Design review of a minibinder against an OmpR/PhoB-type domain

The target is an OmpR/PhoB-type domain-containing protein from Lachnospiraceae.

Target sequence: MLSVLSDEIGFEPVQSVTSPILSFPGLEIKLYQRRVLRDGEDISLTRLEYGTLAYLASSPGRVFTQEQIFEAVWDMNSDSCHSSVVNVICNLRKKIELDSKNPAYIKTLLGVGYKFGMERSGG

Starting binder sequence: EEEFTDEEFEEFNAEFGEIIKSLEGEEREEYMQMIQEAQSMSYDEQVKLFAKNYKKFKKLRKEYRKKQQ

A model of the two together, with the target as the first chain:
């Protein structure tokens, strides 16, 4: 936690600490609690659904391939029998998108992969 | 005729880039142009474009998967 501060001797750590809450229009992701709120209501996600959402939402606008998502989110020791990335994306959309046929959060880039298509609230 | 689930569209899309790279000449350019034009479409429009061309895409995917074996 304190490794970044050794360069500047600041009074508060500011580097390497990810905000514990990712806020977007209509969606909040509480990273330390692994909670997701849609319009203020808790949404129940599977471990893979949550992991995928948090992974994409931590880098809004950045494109990730299916393989990158798999490598980042799937744990081969725990997920030896698991849904595909596609299945997880589709199920996740059904739970968080207002209209899964017009997704606003989890966007497909044809022939490339997926991205989180919302900007963080406030900036 | 070809209505798709979102899952069917996304499953194809996972391979689509690699399938197109496996093509050559005017055929590859045709599909690259389709991808370029699709970037300005809504998600629903993209699914409909895929549905309209499904028989072609299914054939391409089948041939690509044979090559992987």
């Amino acid at each position: 936690m304190l490794s970044v501060l050794s360069d500047e001797i600041g009074f508060e750590p500011v580097q390497s600490v990810t905000s514990p809450i990712l806020s977007f229009p209509g969606l909040e992701i509480k990273l330390y609690q692994r909670r997701v709120l849609r319009d203020g209501e808790d949404i129940s996600l599977t471990r893979l659904e949550y992991g995928t959402l948090a992974y994409l939402a931590s880098s809004p606008g950045r494109v990730f391939t299916q393989e990158q998502i798999f490598e980042a989110v799937w744990d081969m020791n725990s997920d030896s029998c698991h849904s595909s990335v596609v299945n997880v994306i589709c199920n996740l959309r059904k739970k968080i998108e207002l209209d899964s046929k017009n997704p606003a959060y989890i966007k497909t880039l044809l022939g490339v992969g997926y991205k989180f298509g919302m900007e963080r609230s406030g900036g | 005729e070809e209505e798709f689930t979102d899952e069917e569209f996304e499953e194809f899309n996972a391979e689509f880039g690699e399938i197109i790279k496996s093509l050559e000449g005017e055929e590859r350019e045709e599909y690259m142009q389709m991808i370029q034009e699709a970037q300005s479409m809504s998600y629903d429009e993209q699914v409909k474009l895929f549905a309209k061309n499904y028989k072609k895409f299914k054939k391409l995917r089948k041939e690509y998967r044979k090559k992987q074996q």

All structures and outcomes here come from comparing computed models, not from measurement.

The predicted outcome of Glu7Leu/Asp44Ser is a more stable complex than the starting design forms. On binder helix 1, Glu7 lies against target Cys90, whereas leucine rests on target Asn87. Position 44, on helix 3, only grazes target Lys101 either way. Position 7 therefore seems the likelier cause, though the replacements are not separated. This mutant becomes the reference.

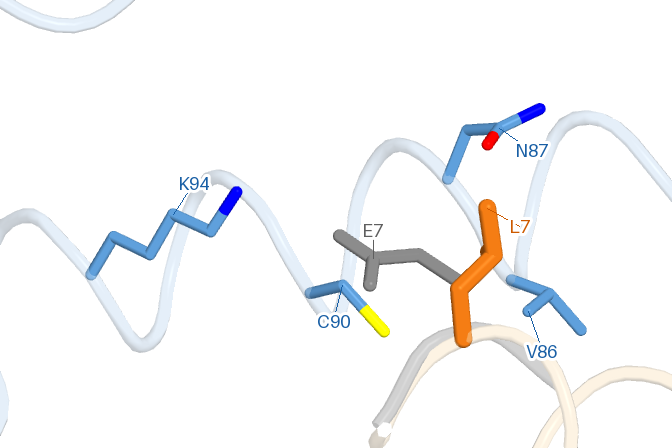
Glu7Leu beside target Val86, Asn87 and Cys90, with the old side chain gray, the new one orange and target residues blue. The close-ups each come from a single predicted structure, whose polar contacts are dashed; a bond that most other predictions lack is treated as absent in the text.

For Asp6Gln/Leu7Ser/Ala38Val, the computation gives much weaker binding. In the reference, Asp6 forms a salt bridge with target Lys101, Leu7 meets target Asn87, and Ala38 on helix 2 touches target Leu110. The mutant cannot be placed reliably, so lost charge, lost packing and crowding all remain possible causes. The reference stands.

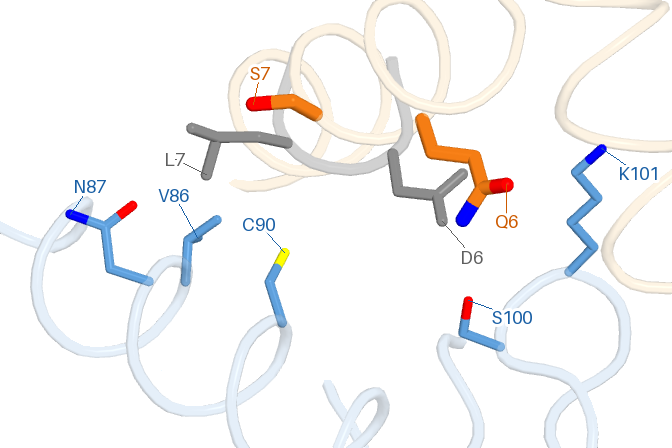
Asp6Gln and Leu7Ser near target Asn87, Cys90 and Lys101.

The Phe9Ile/Tyr43Gln mutant is expected to bind far more loosely than the reference. Phe9 covers target Thr108 and Leu110, while Tyr43 lies along target Lys101, Pro103 and Thr108. Removing both rings may strip away too much packing surface, but there is no dependable model to show it. Neither replacement is kept.

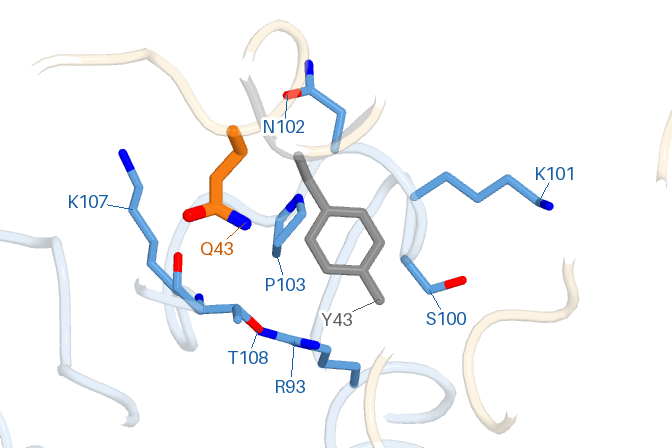
Tyr43Gln among target Lys101, Pro103 and Thr108.

Against the reference, Tyr43Leu wins on predicted binding. Leucine keeps the contacts with target Lys101 and Pro103 and gives up Thr108, while binder Gln46 gains hydrogen bonds to the backbone of target Thr108 and Leu110. A smaller, nonpolar side chain may let helix 3 settle into a better position. The reference now carries Leu43.

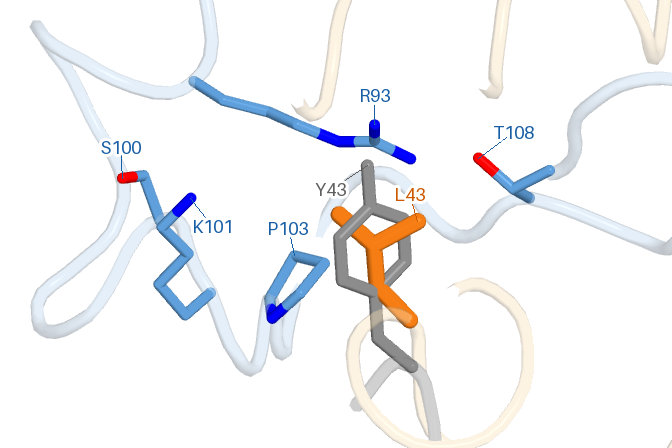
Tyr43Leu with target Lys101, Pro103 and Thr108.

My reading of the prediction is that Asn13Ala greatly weakens binding. Asn13, on helix 1, touches target Leu110 and hydrogen-bonds to the backbone of target Gly111. The mutant has no trustworthy placement. Since a methyl side chain cannot make that bond, the amide probably anchors the helix to this target loop. Asn13 stays.

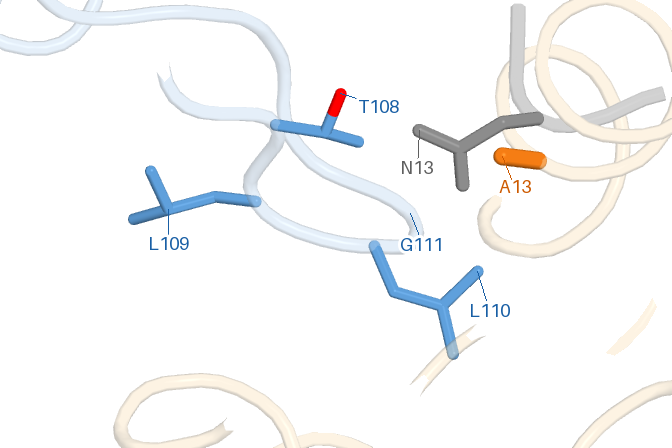
Asn13Ala beside target Leu109, Leu110 and Gly111.

I'd call Glu11Gln/Phe16Tyr a heavy loser in modelled binding. In the reference, Glu11 contacts target Val86, and Phe16 sits against target Leu110 and Gly111. The added hydroxyl may fit that largely nonpolar patch poorly, but the mutant's binding mode is uncertain and either replacement could be responsible. Both are dropped.

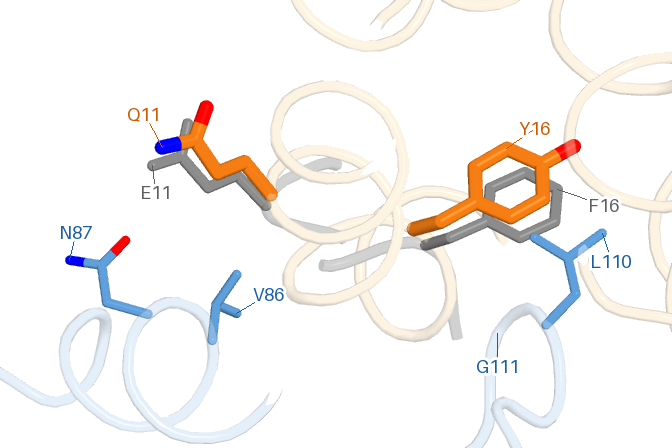
Phe16Tyr and Glu11Gln with target Val86, Leu110 and Gly111.

The predicted outcome of Glu10Gly/Glu11His/Ile35Met is a strongly destabilized complex. Glu10 forms a salt bridge with target Arg93, hydrogen-bonds to target Thr108 and Tyr114, and lies against target Val86 and Cys90. Glycine only brushes Val86 and Tyr114. His11 adds contact with target Ser83, and Met35 on helix 2 with target Leu110. Losing the carboxylate network is the most plausible cause, and the reference is unchanged.

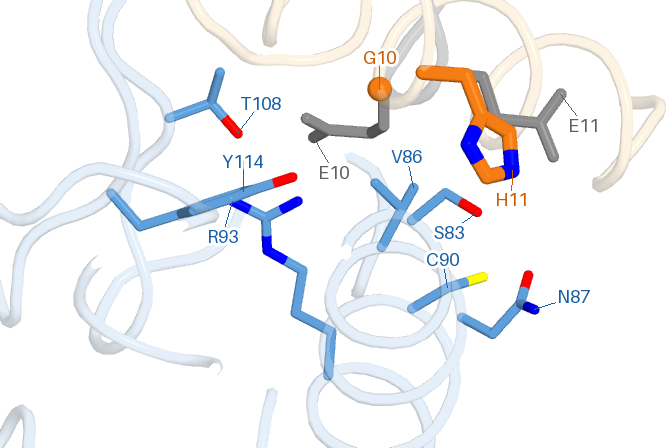
Glu10Gly and Glu11His facing target Val86, Arg93, Thr108 and Tyr114.

For Asp6Glu/Ala14Met, computed binding is much weaker. Position 6 trades its salt bridge to target Lys101 for faint contact with target Ser100 and Lys101. On helix 1, Ala14 scarcely reaches target Gln66, whereas methionine presses against both Gln66 and target Val86. Either change could be costly, and neither is carried forward.

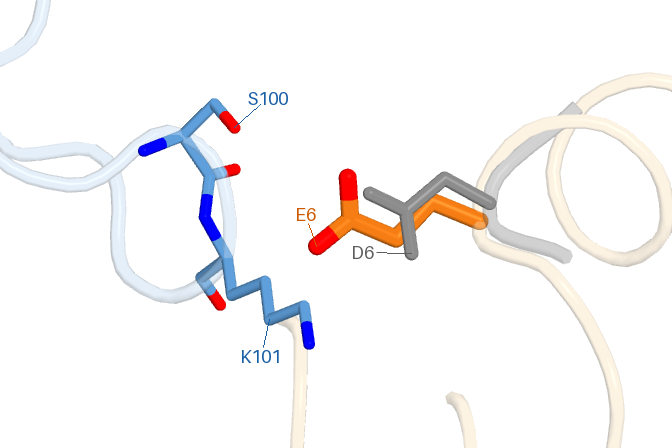
Asp6Glu next to target Ser100 and Lys101.

With Ala14Met alone, the binder is expected to hold far more loosely than the reference. Methionine extends to target Gln66, Ser83 and Val86, where alanine only skims Gln66. The extra contacts do not explain the loss, though the bulk may keep helix 1 from seating properly. This replacement could account for the previous result by itself. Ala14 stays.

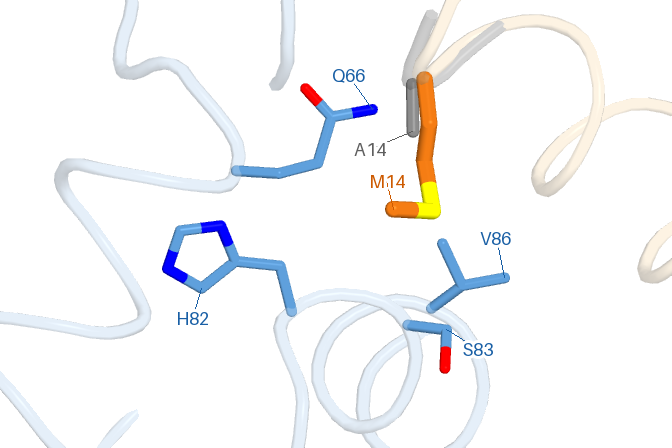
Ala14Met among target Gln66, His82, Ser83 and Val86.

Against the reference, Asp6Glu/Leu7Gln/Glu11His comes out ahead in predicted binding. Leu7 lies across target Val86, Asn87 and Cys90; glutamine keeps the Cys90 contact and hydrogen-bonds to Asn87. His11 touches Val86 as glutamate does, and also bonds to Asn87. Glu6 rests against target Lys101 without the former salt bridge. Giving the Asn87 amide polar partners plausibly outweighs that loss. All three replacements enter the reference.

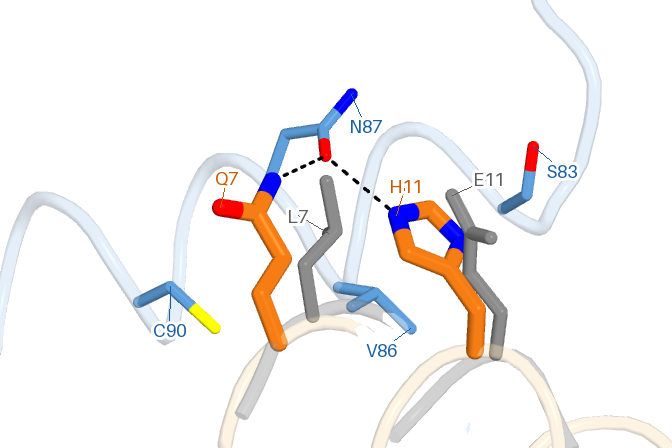
Leu7Gln and Glu11His beside target Val86, Asn87 and Cys90.

My expectation from the models is that Asn13Ala/Ala14Met sharply weakens binding. In this reference Asn13 bonds to the backbone of target Leu109 and Gly111 and touches Leu110; alanine offers only a main-chain bond to Gly111. Met14 reaches target Gln66, Gly113 and Tyr114. Binder Glu6, Phe9 and Glu10 lose packing against target Lys101, Thr108 and Tyr114 respectively, suggesting a displaced helix. New hydrogen bonds from Glu6 to target Ser100 and from binder Gln39 to the Leu110 backbone do not compensate. The reference holds.

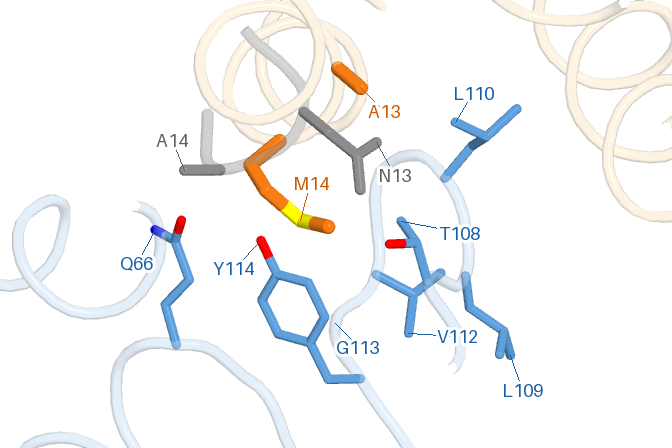
Ala14Met and Asn13Ala near target Gln66, Leu110, Gly113 and Tyr114.

I'd call Asn13Ala/Ala14Met/Ile35Met a large loss for predicted binding. Positions 13 and 14 behave as in the previous mutant, while position 35 moves from target Gly111 to Leu110, which binder Gln39 also engages. Binder Glu6 and Phe9 lose the same packing, and Glu10 comes away from target Val86. More contact from helix 2 apparently cannot repair helix 1, and the mutant is set aside.

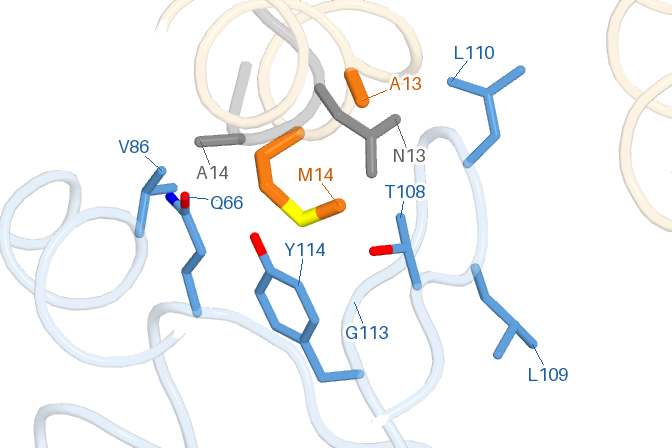
Ala14Met and Asn13Ala with target Gln66, Val86, Leu110 and Tyr114.

The modelled outcome of Gly17Leu is a much less stable complex. Gly17, on helix 1, hardly meets target Gly111, while leucine sits directly against it. No lost contact explains the result; the target loop may need the clearance that glycine leaves. Gly17 is retained.

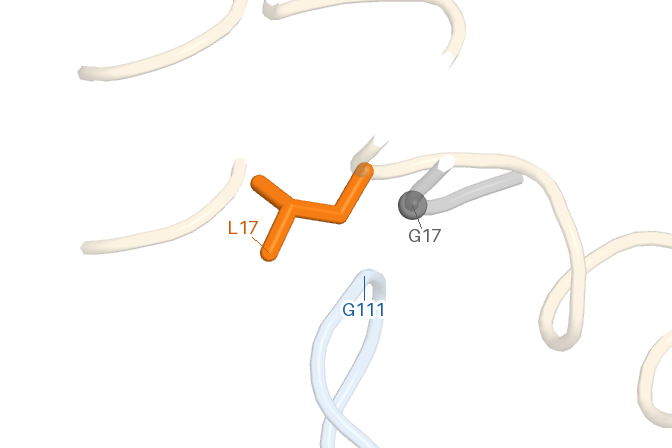
Gly17Leu opposite target Gly111.

For Gln7Leu, the computation gives weaker binding. The hydrogen bond to target Asn87 disappears, and leucine only skims target Val86, Asn87 and Cys90. Binder Glu10 also loses packing against target Val86 and Tyr114. This reversal isolates position 7 and shows that glutamine is preferred in this background, probably for its hydrogen bond. Gln7 stays.

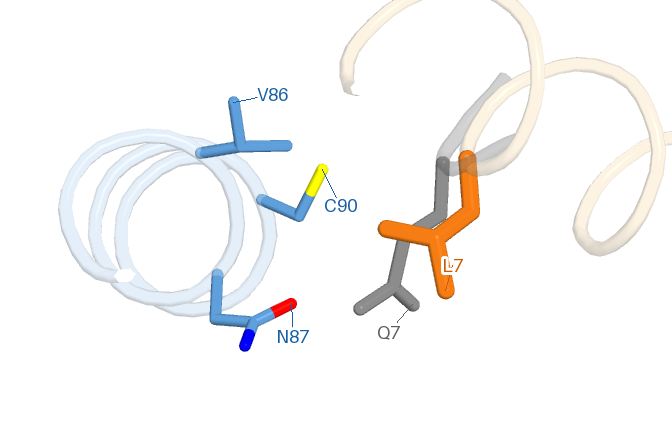
Gln7Leu beside target Val86, Asn87 and Cys90.

The Glu10Gly/Ala14Met mutant is predicted to be a far looser binder than the reference. The Glu10 network gives way to a backbone hydrogen bond to target Gln66, and Met14 lies against Gln66 and target His82. Binder Glu6 leaves target Lys101 for Cys90 and a salt bridge with Arg93, binder Ser44 gains a main-chain bond to Lys101, and binder His11 loses its bond to target Asn87. The binder seems to slip into a poorer position, and the mutant is not kept.

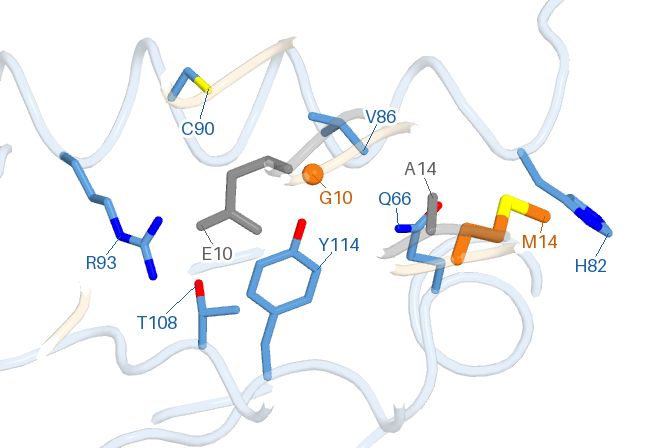
Glu10Gly and Ala14Met among target Gln66, His82, Arg93 and Tyr114.

Against the reference, Ala14Met/Ile35Met loses heavily on computed binding. Met14 spreads over target Gln66, His82, Ser83 and Val86, a patch alanine hardly reaches. Met35 adds target Leu110 to its Gly111 contact, and binder Ser44 again bonds to the backbone of target Lys101. Crowding at position 14 is the likely cause, given how Ala14Met fares alone. The reference stands.

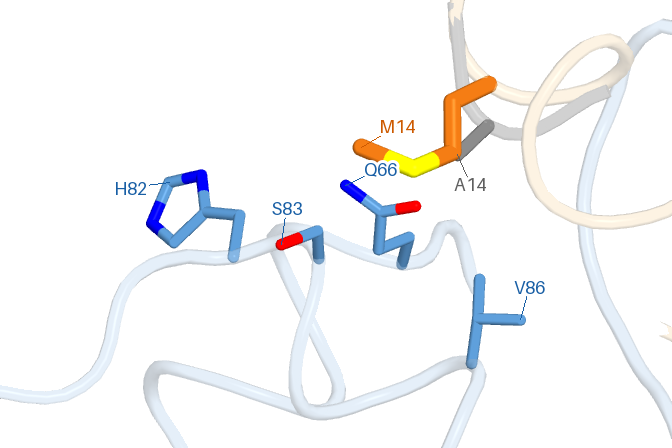
Ala14Met against target Gln66, His82, Ser83 and Val86.

My reading of the models is that Asn13Phe/Ala14Asn greatly weakens binding. A phenyl ring cannot reproduce the Asn13 hydrogen bonds to target Leu109 and Gly111, and asparagine enlarges position 14 near target Gln66 and Val86. No reliable bound structure emerges, so the two effects cannot be told apart. Neither replacement is adopted.

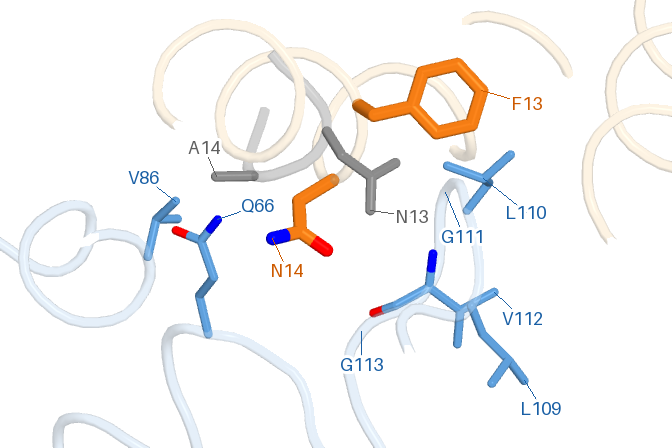
Asn13Phe and Ala14Asn near target Gln66, Val86, Leu109 and Gly111.

The best design overall carries Asp6Glu/Glu7Gln/Glu11His/Tyr43Leu/Asp44Ser. Its interface is confidently modelled, and it is predicted to bind far better than the start.

Final binder sequence: EEEFTEQEFEHFNAEFGEIIKSLEGEEREEYMQMIQEAQSMSLSEQVKLFAKNYKKFKKLRKEYRKKQQ

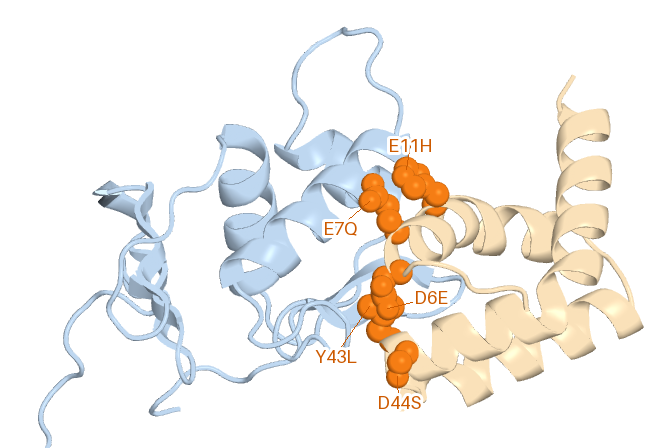
The final complex, with the target pale blue, the binder pale orange and side chains that differ from the start as orange spheres.

The predictions favor a binder whose first helix meets the target's polar groups with matching partners. Glutamate at position 10 engages target Arg93, Thr108 and Tyr114, and asparagine at 13 holds the backbone of target Leu109 and Gly111. Glutamine at 7 and histidine at 11 both bond to target Asn87, though only the glutamine's benefit is isolated. Binder Phe9, Phe16, Ile35 and Ala38 supply nonpolar cover around target Leu110 and Gly111 and are sensible to keep, although none is replaced on its own. On helix 3, leucine at 43 suits target Pro103 and accompanies hydrogen bonds from binder Gln46 to the target backbone. The separate value of binder Glu6 and Ser44 is unresolved.

The models disfavor removing the polar side chains at binder positions 10 and 13, and adding bulk at Ala14 or Gly17. Larger side chains at those last two positions can touch more of the target, yet every mutant carrying one is predicted to bind far more weakly.